Mutating a minibinder against a Bacteroidales BFN domain protein

The target was a BFN domain-containing protein from Bacteroidales, possibly just one domain of the full protein. Its site comprised a helix with an adjoining loop, neighbouring strands, and an extended segment running into the C-terminal helices.

Target sequence: MDRIRLKVFGLSYNSMSQTGAYALVLAEENDTFRIPIIIGIAEAQSIAIHLEHLRSQRPLTHDLIKSLADQLGATLEEVYIYRWESGIFYSELRFRHGEEVLKIDSRTSDAIALALRYNCPIYVAPGVIAKTAIPVSDLETGEFSGKTTVEPGDAKSSSDDFTEEELTRMLDEAVKNEDYENASRYRDMLKAKRGE

Starting 91-residue minibinder: MSKSVRYRIRVYLGLNKEEYEKKPKHPDYEYELFNEKGNLIIMRMSIKYDEEDDDYYVNVNISSDNEELSEELVKLGVKFGRFYAFMVRSQ

Modelled complex:
Amino acid sequence: MDRIRLKVFGLSYNSMSQTGAYALVLAEENDTFRIPIIIGIAEAQSIAIHLEHLRSQRPLTHDLIKSLADQLGATLEEVYIYRWESGIFYSELRFRHGEEVLKIDSRTSDAIALALRYNCPIYVAPGVIAKTAIPVSDLETGEFSGKTTVEPGDAKSSSDDFTEEELTRMLDEAVKNEDYENASRYRDMLKAKRGE
Amino acid sequence: MSKSVRYRIRVYLGLNKEEYEKKPKHPDYEYELFNEKGNLIIMRMSIKYDEEDDDYYVNVNISSDNEELSEELVKLGVKFGRFYAFMVRSQ
């Protein structure tokens, strides 16, 4: 049985016909079917940051893994989604290290986050397709449209944006750096939070 | 002039206190990001409770040291806020 190549379609919502919601959607290369995968929030954010063409100043977990592998001379060459069982996807990272291929078991969400960073192919086993794929003709997609408000930020407008502990650390840092404008602002926010 | 620009975005979950407390706990997230042009974007996301509406929301504070990014900040903050809100509701 030959492996099928997938691409990352994106992060999507779908609750039509009571089928549930999906966070990460993979698509067959010619978009003839899609595989929805529910993933953790942090992994979804890591994937979304990459899809929006953003880079974290500090390495996220997946950036750190790539840096470590790169420094050790290993390169991720492909991801293989080889099993689905009881709602769980199983994936394998295939790193090249010299003439060897290292095979490392991984959650599929982490594997996809790494595949995006390495820009490497993603494959799936036919058995996983048989259990999880949804024909594109059967999939309706939409956007989350919950009530959303947007307002310009103002430190005086909401002490609720930060905890007392966060504000204390921000104040200490501002004072240490002689940033007295922000120090005054953070003191006012602390007073508001404390009911003073 | 290097002025900061910032937005506060709230994405409501549509969950009252009883419904939300059944969900797994979620940490706060803070990201220091660069776009393709190298501009710094800071985004913080947390879940807050609105007592008046008995509803929870994702609170997104997003900012940049480049005031020309106003539209990009709003688009990103809404996009990430909605993803986070959706995933919380789906759990």

All structures and binding effects described here were predicted, not measured. Each variant was built on, and compared with, the best design so far, called the parent.

At the start, the binder's first strand paired with the target backbone between K147 and G153, and its second strand with target R55 and Q57. Its second helix lay against the target helix spanning I41 to E52 and reached target Y13, Y22 and F144. Below, residues belong to the binder unless assigned to the target.

Variant Y7F/E32H behaved as an improved binder in the prediction and became the parent. On the first strand, F7 touched target P152 just as the tyrosine had. On the second, H32 kept the backbone bond to target Q57, while its ring met target F162 and hydrogen-bonded to target E166. Replacing an acid near that glutamate plausibly helped, though neither mutation was tested alone.

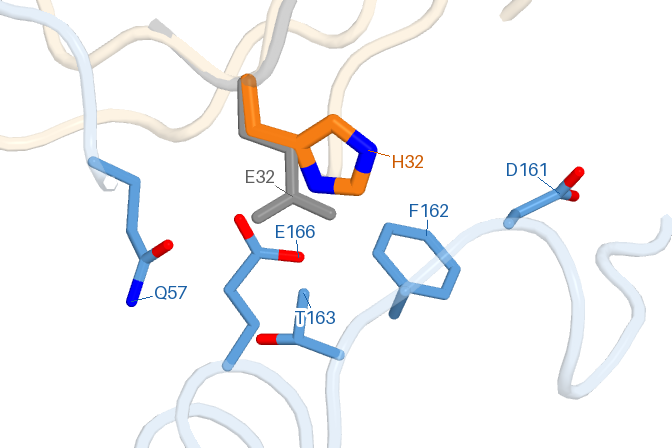
E32H near target Q57, F162 and E166, with the old binder laid onto the new pose, the old side chain gray, the new one orange and target residues blue. Each close-up shows one of several predicted models, with close polar atoms joined by dashes; a bond that most other predictions lack is treated as absent in the text.

Given S4F/R44Q/A85K, the next variant was expected to fall far short of the parent in binding. F4, in the N-terminal loop, traded hydrogen bonds to target A155 and S157 for contact with target F162. Q44, on the third strand, lost the arginine's salt bridge to target D161. In the second helix, K85 bonded to the backbone of target S145, but the alanine's contact with target F144 was gone. The new interactions apparently did not repay the losses.

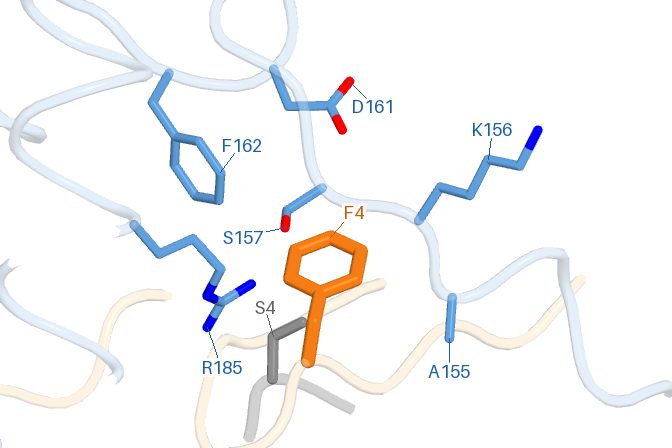
S4F near target A155, S157 and F162.

The S4E/Y12I/L33F/L40M variant was predicted to bind much less avidly than the parent. E4 lost the serine's hydrogen bonds, whereas I12 preserved the strand pairing with target K147. L33 had nestled among target I49, L54 and S56, and the bulkier phenylalanine kept I49 and L54 but not S56. On the third strand, M40 left target F162 and E166 for target Q57, and H32 also lost target E166.

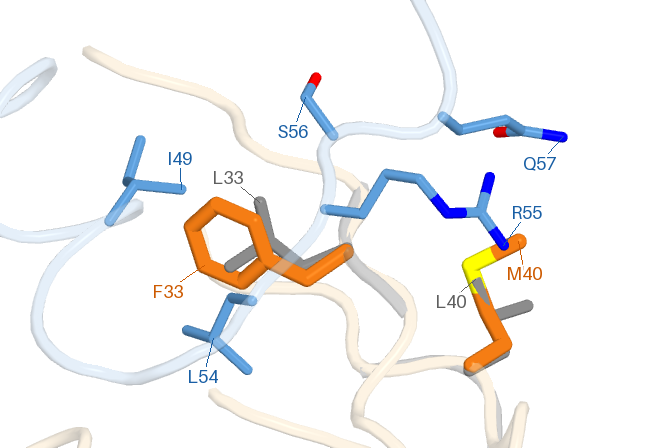
L33F and L40M with target I49, L54, S56 and Q57, the old binder laid onto the new pose.

Variant Y31S/R44Y/M87F was modelled as a severely compromised binder. It could not be placed reliably, so only the parent's contacts offered clues. Y31, on the second strand, had hydrogen-bonded to target Q45 and covered target I49 and L60, which serine is too short to do. Tyrosine at 44 could not replace the salt bridge to target D161. M87 had rested against target A23, G40 and I41.

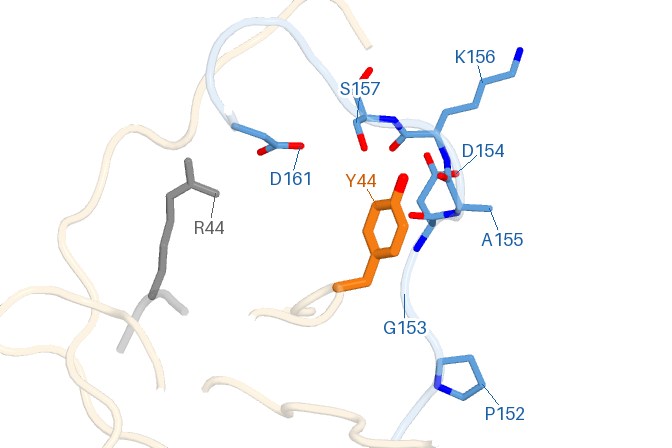
R44Y near target S157 and D161, with the variant laid onto the earlier design's pose.

With E30L/Y31F/H32F/Y84F, predicted binding fell far below the parent's. L30 gained contact with target F162, F32 lay against target F162, M170 and Y186, and F84 still touched target I41. F31, lacking the hydroxyl, lost the hydrogen bond to target Q45 and also the contact with target L60. Extra hydrophobic contact was not enough here, and I suspected the missing hydroxyl.

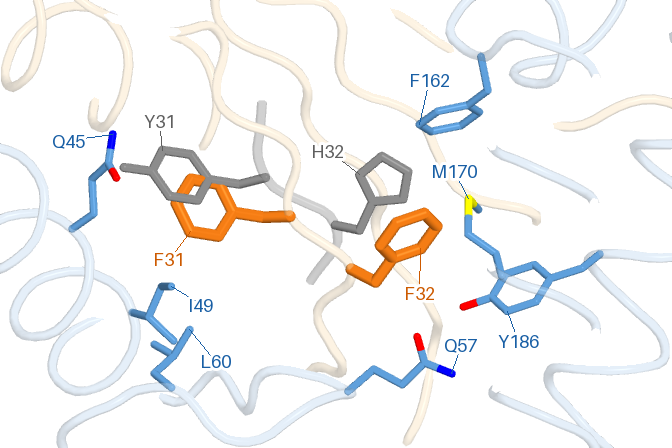
H32F and Y31F with target Q45, I49, F162, M170 and Y186.

The L33A/F83W variant was computed to bind far more weakly than the parent. A33 only grazed the target's L54 to Q57 loop and no longer reached target I49. In the second helix, F83 had sat among target L11, Y13, A23 and A44, but tryptophan made no lasting contact. One side chain was probably too small for its niche and the other too large.

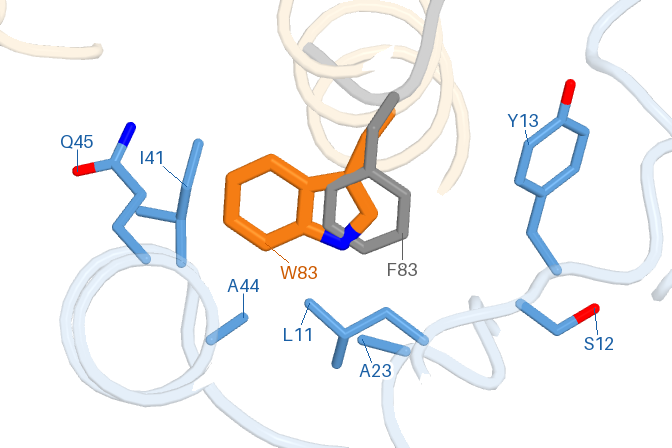
F83W with target L11, Y13, A23 and A44.

Variant H32F/F83M/M87F/V88I was predicted to be an improved binder and was carried forward. F32 held the backbone bond to target Q57 and leaned against target E166, which now formed a salt bridge with R44. The flexible M83 settled against target Y22, A44 and Q45, while the ring of F87, a helical turn along, covered target Y22, G40, I41 and A44. I88 made no persistent contact. Exchanging methionine and phenylalanine may have fitted this surface better. Clearly, H32F and M87F were not harmful in every setting.

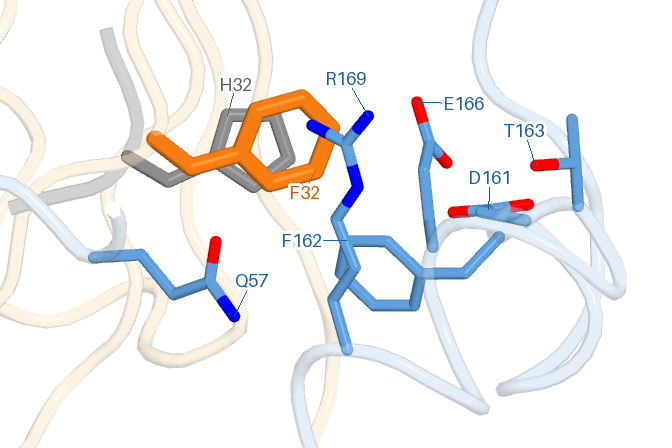
H32F near target Q57, F162 and E166.

Given S4N/R8L/F32L/E36D, the variant was expected to roughly equal the parent, which was kept. N4 hydrogen-bonded to target S157 and S158, where the serine had made little contact. L8 and L32 retained their backbone bonds to target E151 and Q57, with the L32 side chain meeting target F162 instead of E166. The shorter D36 loop residue drew back from target H53. Backbone pairing does not need a particular side chain, which may explain the tolerance.

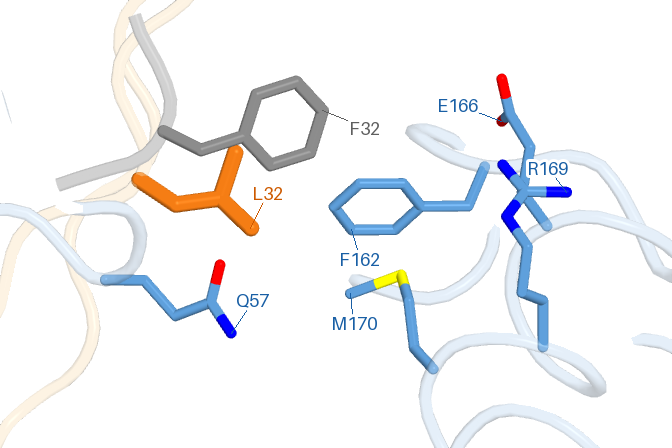
F32L near target Q57, F162 and E166.

The R6K/M83F/F87M variant was predicted to bind less avidly than the parent. K6 stayed paired with target G153 and added a salt bridge to target D161. The other mutations restored the original helix residues: F83 touched only target L11, and M87 lay against target A23, G40 and I41. Both gave up target Y22 and A44. This supported M83 and F87 as a pair, although R6K could not be excluded as the cause.

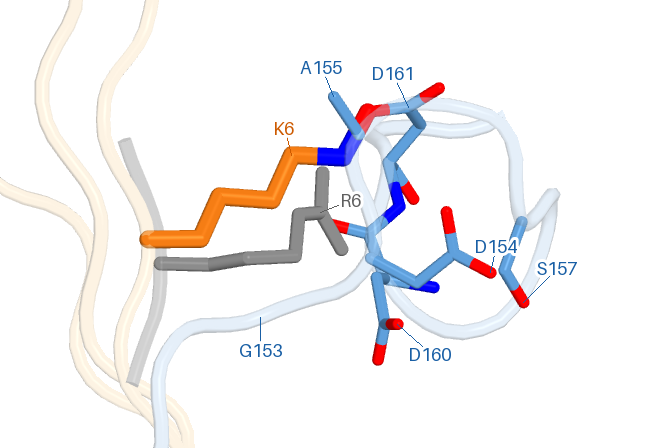
R6K near target G153, D160 and D161.

Variant R8L/Y31F/F80R/Y84F came out as a badly compromised binder in the modelling, with no dependable placement. R8L had been tolerated before, and Y84 had only brushed target I41. More likely culprits were Y31F, which again removed the hydroxyl bonded to target Q45, and F80R, which put a charge where the helix had pressed a ring against target Q45, A48 and I49.

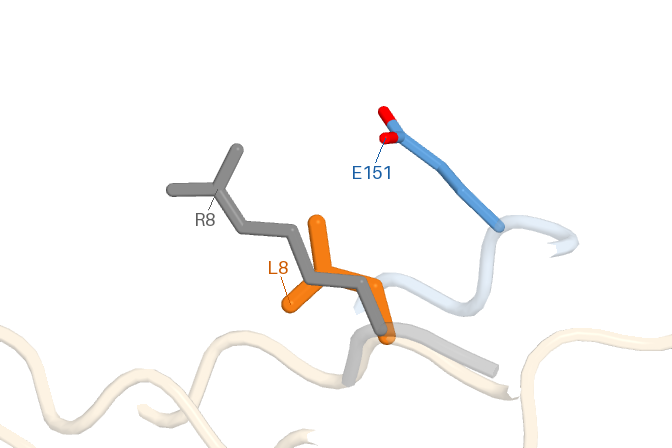
R8L beside target E151, with the variant laid onto the earlier design's pose.

Given F32I/L33A/D65Q, binding was expected to fall well short of the parent's. I32 kept its backbone bond to target Q57 but lost target E166, and Q65, in a loop, gained contacts with target M170 and Y186. A33 once more withdrew from target I49 and scarcely reached the adjoining loop. A second large drop involving L33A suggested that the leucine was needed to fill this space.

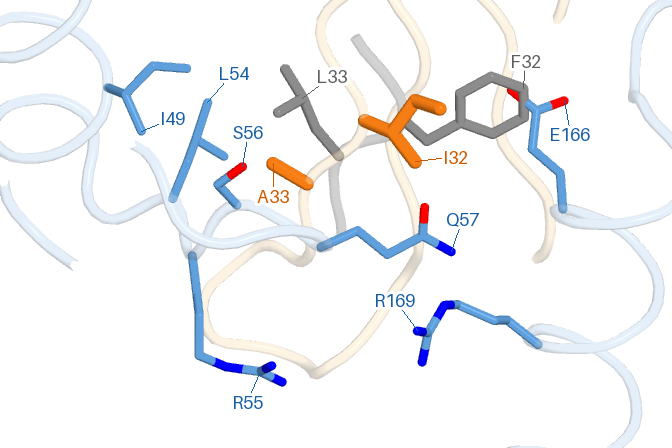
F32I and L33A with target I49, L54, S56, Q57 and E166.

The F34G/K79E/F87W variant was predicted to bind much less avidly than the parent. G34 still paired with the backbone of target R55, but had no ring to lay over target R55 and Q57. K79E turned the helix's salt bridge with target E52 into a close approach of like charges. W87 retained only target I41. Any of these could have been costly.

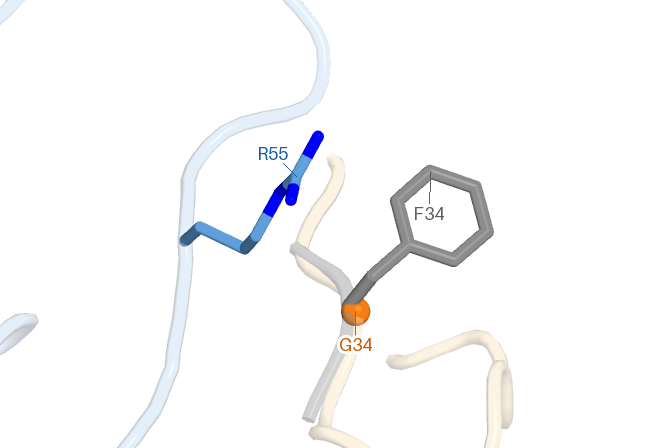
F34G beside target R55, with the old binder laid onto the new pose.

Variant V11Y/Y12E/L33D/F87V was also modelled as a severely compromised binder, and its position on the target was uncertain. In the parent, V11 and Y12 had contacted target F144 and K147. L33D presumably drove a carboxylate toward target I49 and L54, an unfavourable home for a charge, and valine at 87 offered much less surface to target Y22, G40, I41 and A44.

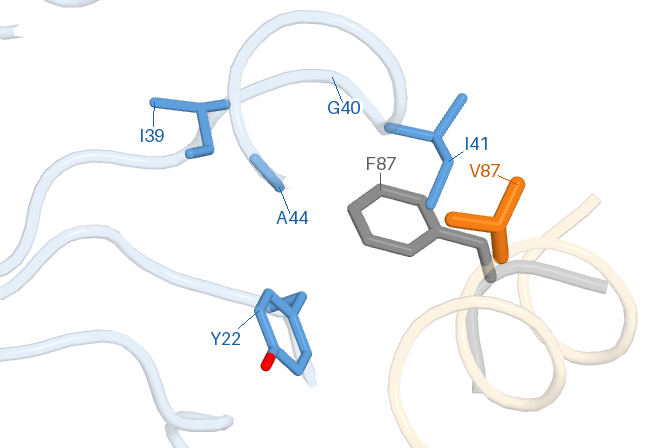
F87V with target Y22, G40, I41 and A44, the variant laid onto the earlier design's pose.

With V11I/R44Q/D53K/V78I, the variant was expected to about match the parent, and it was not adopted. I11 kept target F144, and both it and I78, in the second helix, reached target T148. Q44 lost the salt bridge to target E166, while loop residue 53 went from slight contact with target K147 to nothing steady. R44 thus seemed dispensable, unless the isoleucines compensated, making R44Q a less likely cause of the earlier S4F/R44Q/A85K drop.

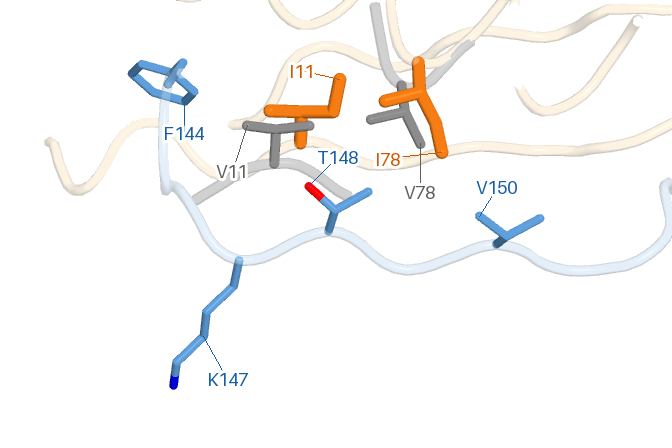
V11I and V78I with target F144, T148 and V150.

The K48E/K75R/F86A variant was predicted to bind more avidly than the parent, and replaced it. Position 48, on the third strand, had no stable contact before or after. R75, in the second helix, formed a salt bridge to target E52 that the lysine had not. A86 gave up target G20 and A21 but still touched target Y13, Y22 and F144. M83 now reached target A48 and Y84 met target I41, so the smaller residue may have let the helix seat better. The credit could not be divided among the mutations.

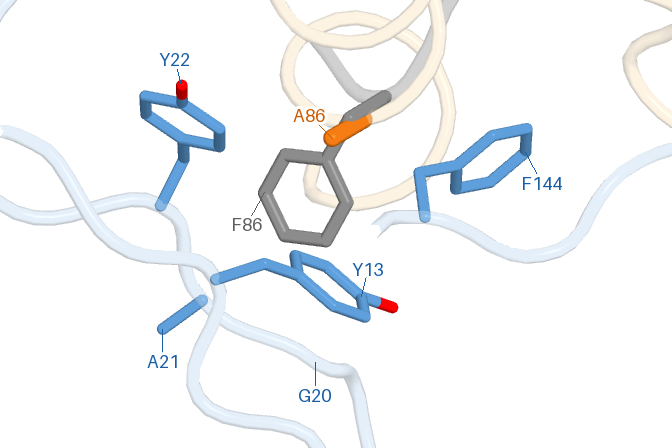
F86A with target Y13, G20, A21, Y22 and F144.

Variant L76F/A86K behaved as a much poorer binder in the prediction. F76, in the second helix, added target I49 to the leucine's contacts with target E52 and L54. K86 kept the alanine's neighbours and bonded to the backbone of target G142. However, Y31 no longer lay against target Q45 and L60, and D65 lost a salt bridge to target R185. Crowding at 76 or a charge among aromatic rings at 86 might have been responsible.

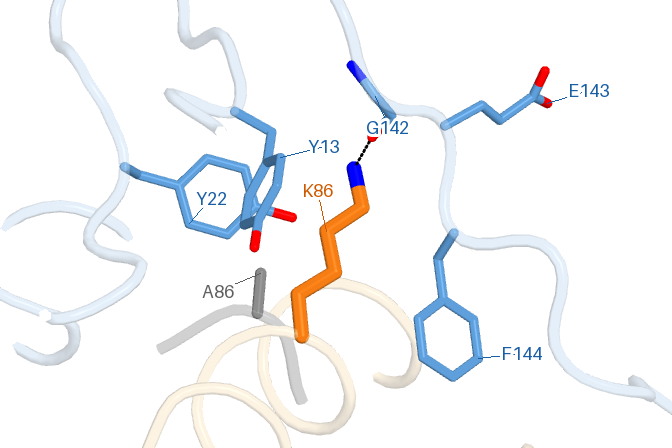
A86K with target Y13, Y22, G142 and F144.

Given L13K/Y29I, the variant was expected to fall far short of the parent. L13, in a loop, had only skimmed target F144, and Y29, on the second strand, had rested against target Q45. Neither replacement held a contact, and the binder adopted a different pose. Such modest local losses did not readily explain so large a change.

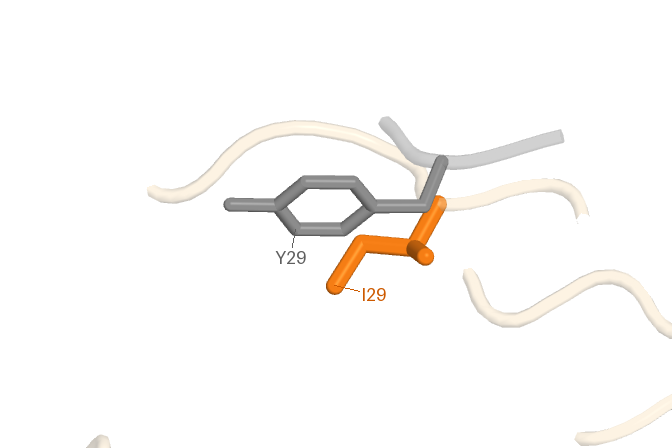
Y29I, with the old binder laid onto the new pose and no target residue near enough to draw.

The best design overall was the K48E/K75R/F86A variant, predicted to bind far better than the start and with a confidently modelled interface. In all, it carried Y7F/E32F/K48E/K75R/F83M/F86A/M87F/V88I.

Final sequence: MSKSVRFRIRVYLGLNKEEYEKKPKHPDYEYFLFNEKGNLIIMRMSIEYDEEDDDYYVNVNISSDNEELSEELVRLGVKFGRMYAAFIRSQ

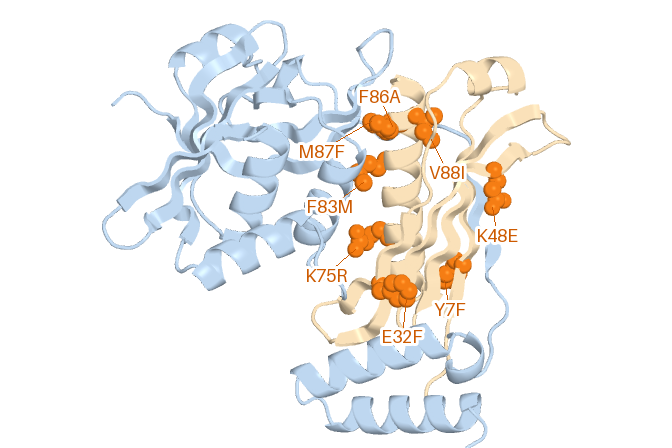
The final complex, with the target pale blue, the binder pale orange and side chains that differ from the start shown as orange spheres.

For this target, the predictions favored a binder that paired one strand with target K147 to G153 and another with target R55 and Q57, with a helix filling the surface between. On the second strand they favored tyrosine at 31 for target Q45 and leucine at 33 for target I49 and L54, as every variant altering either fared far worse. Phenylalanine or leucine suited position 32, and Y29 and F34 appeared worth keeping. Along the helix, they favored positive residues at 75 and 79 facing target E52, leucine at 76, phenylalanine at 80, methionine at 83 with phenylalanine at 87, and alanine at 85 and 86 beside target F144. Positions 4, 8 and 44 allowed some variation.

The changes to avoid, judged from combined mutations, were tryptophan at 83 or 87, an acid facing target E52, and charges at the largely nonpolar contacts of 33, 80, 85 and 86. Added contacts at the periphery did not rescue predicted binding when these central positions were disturbed.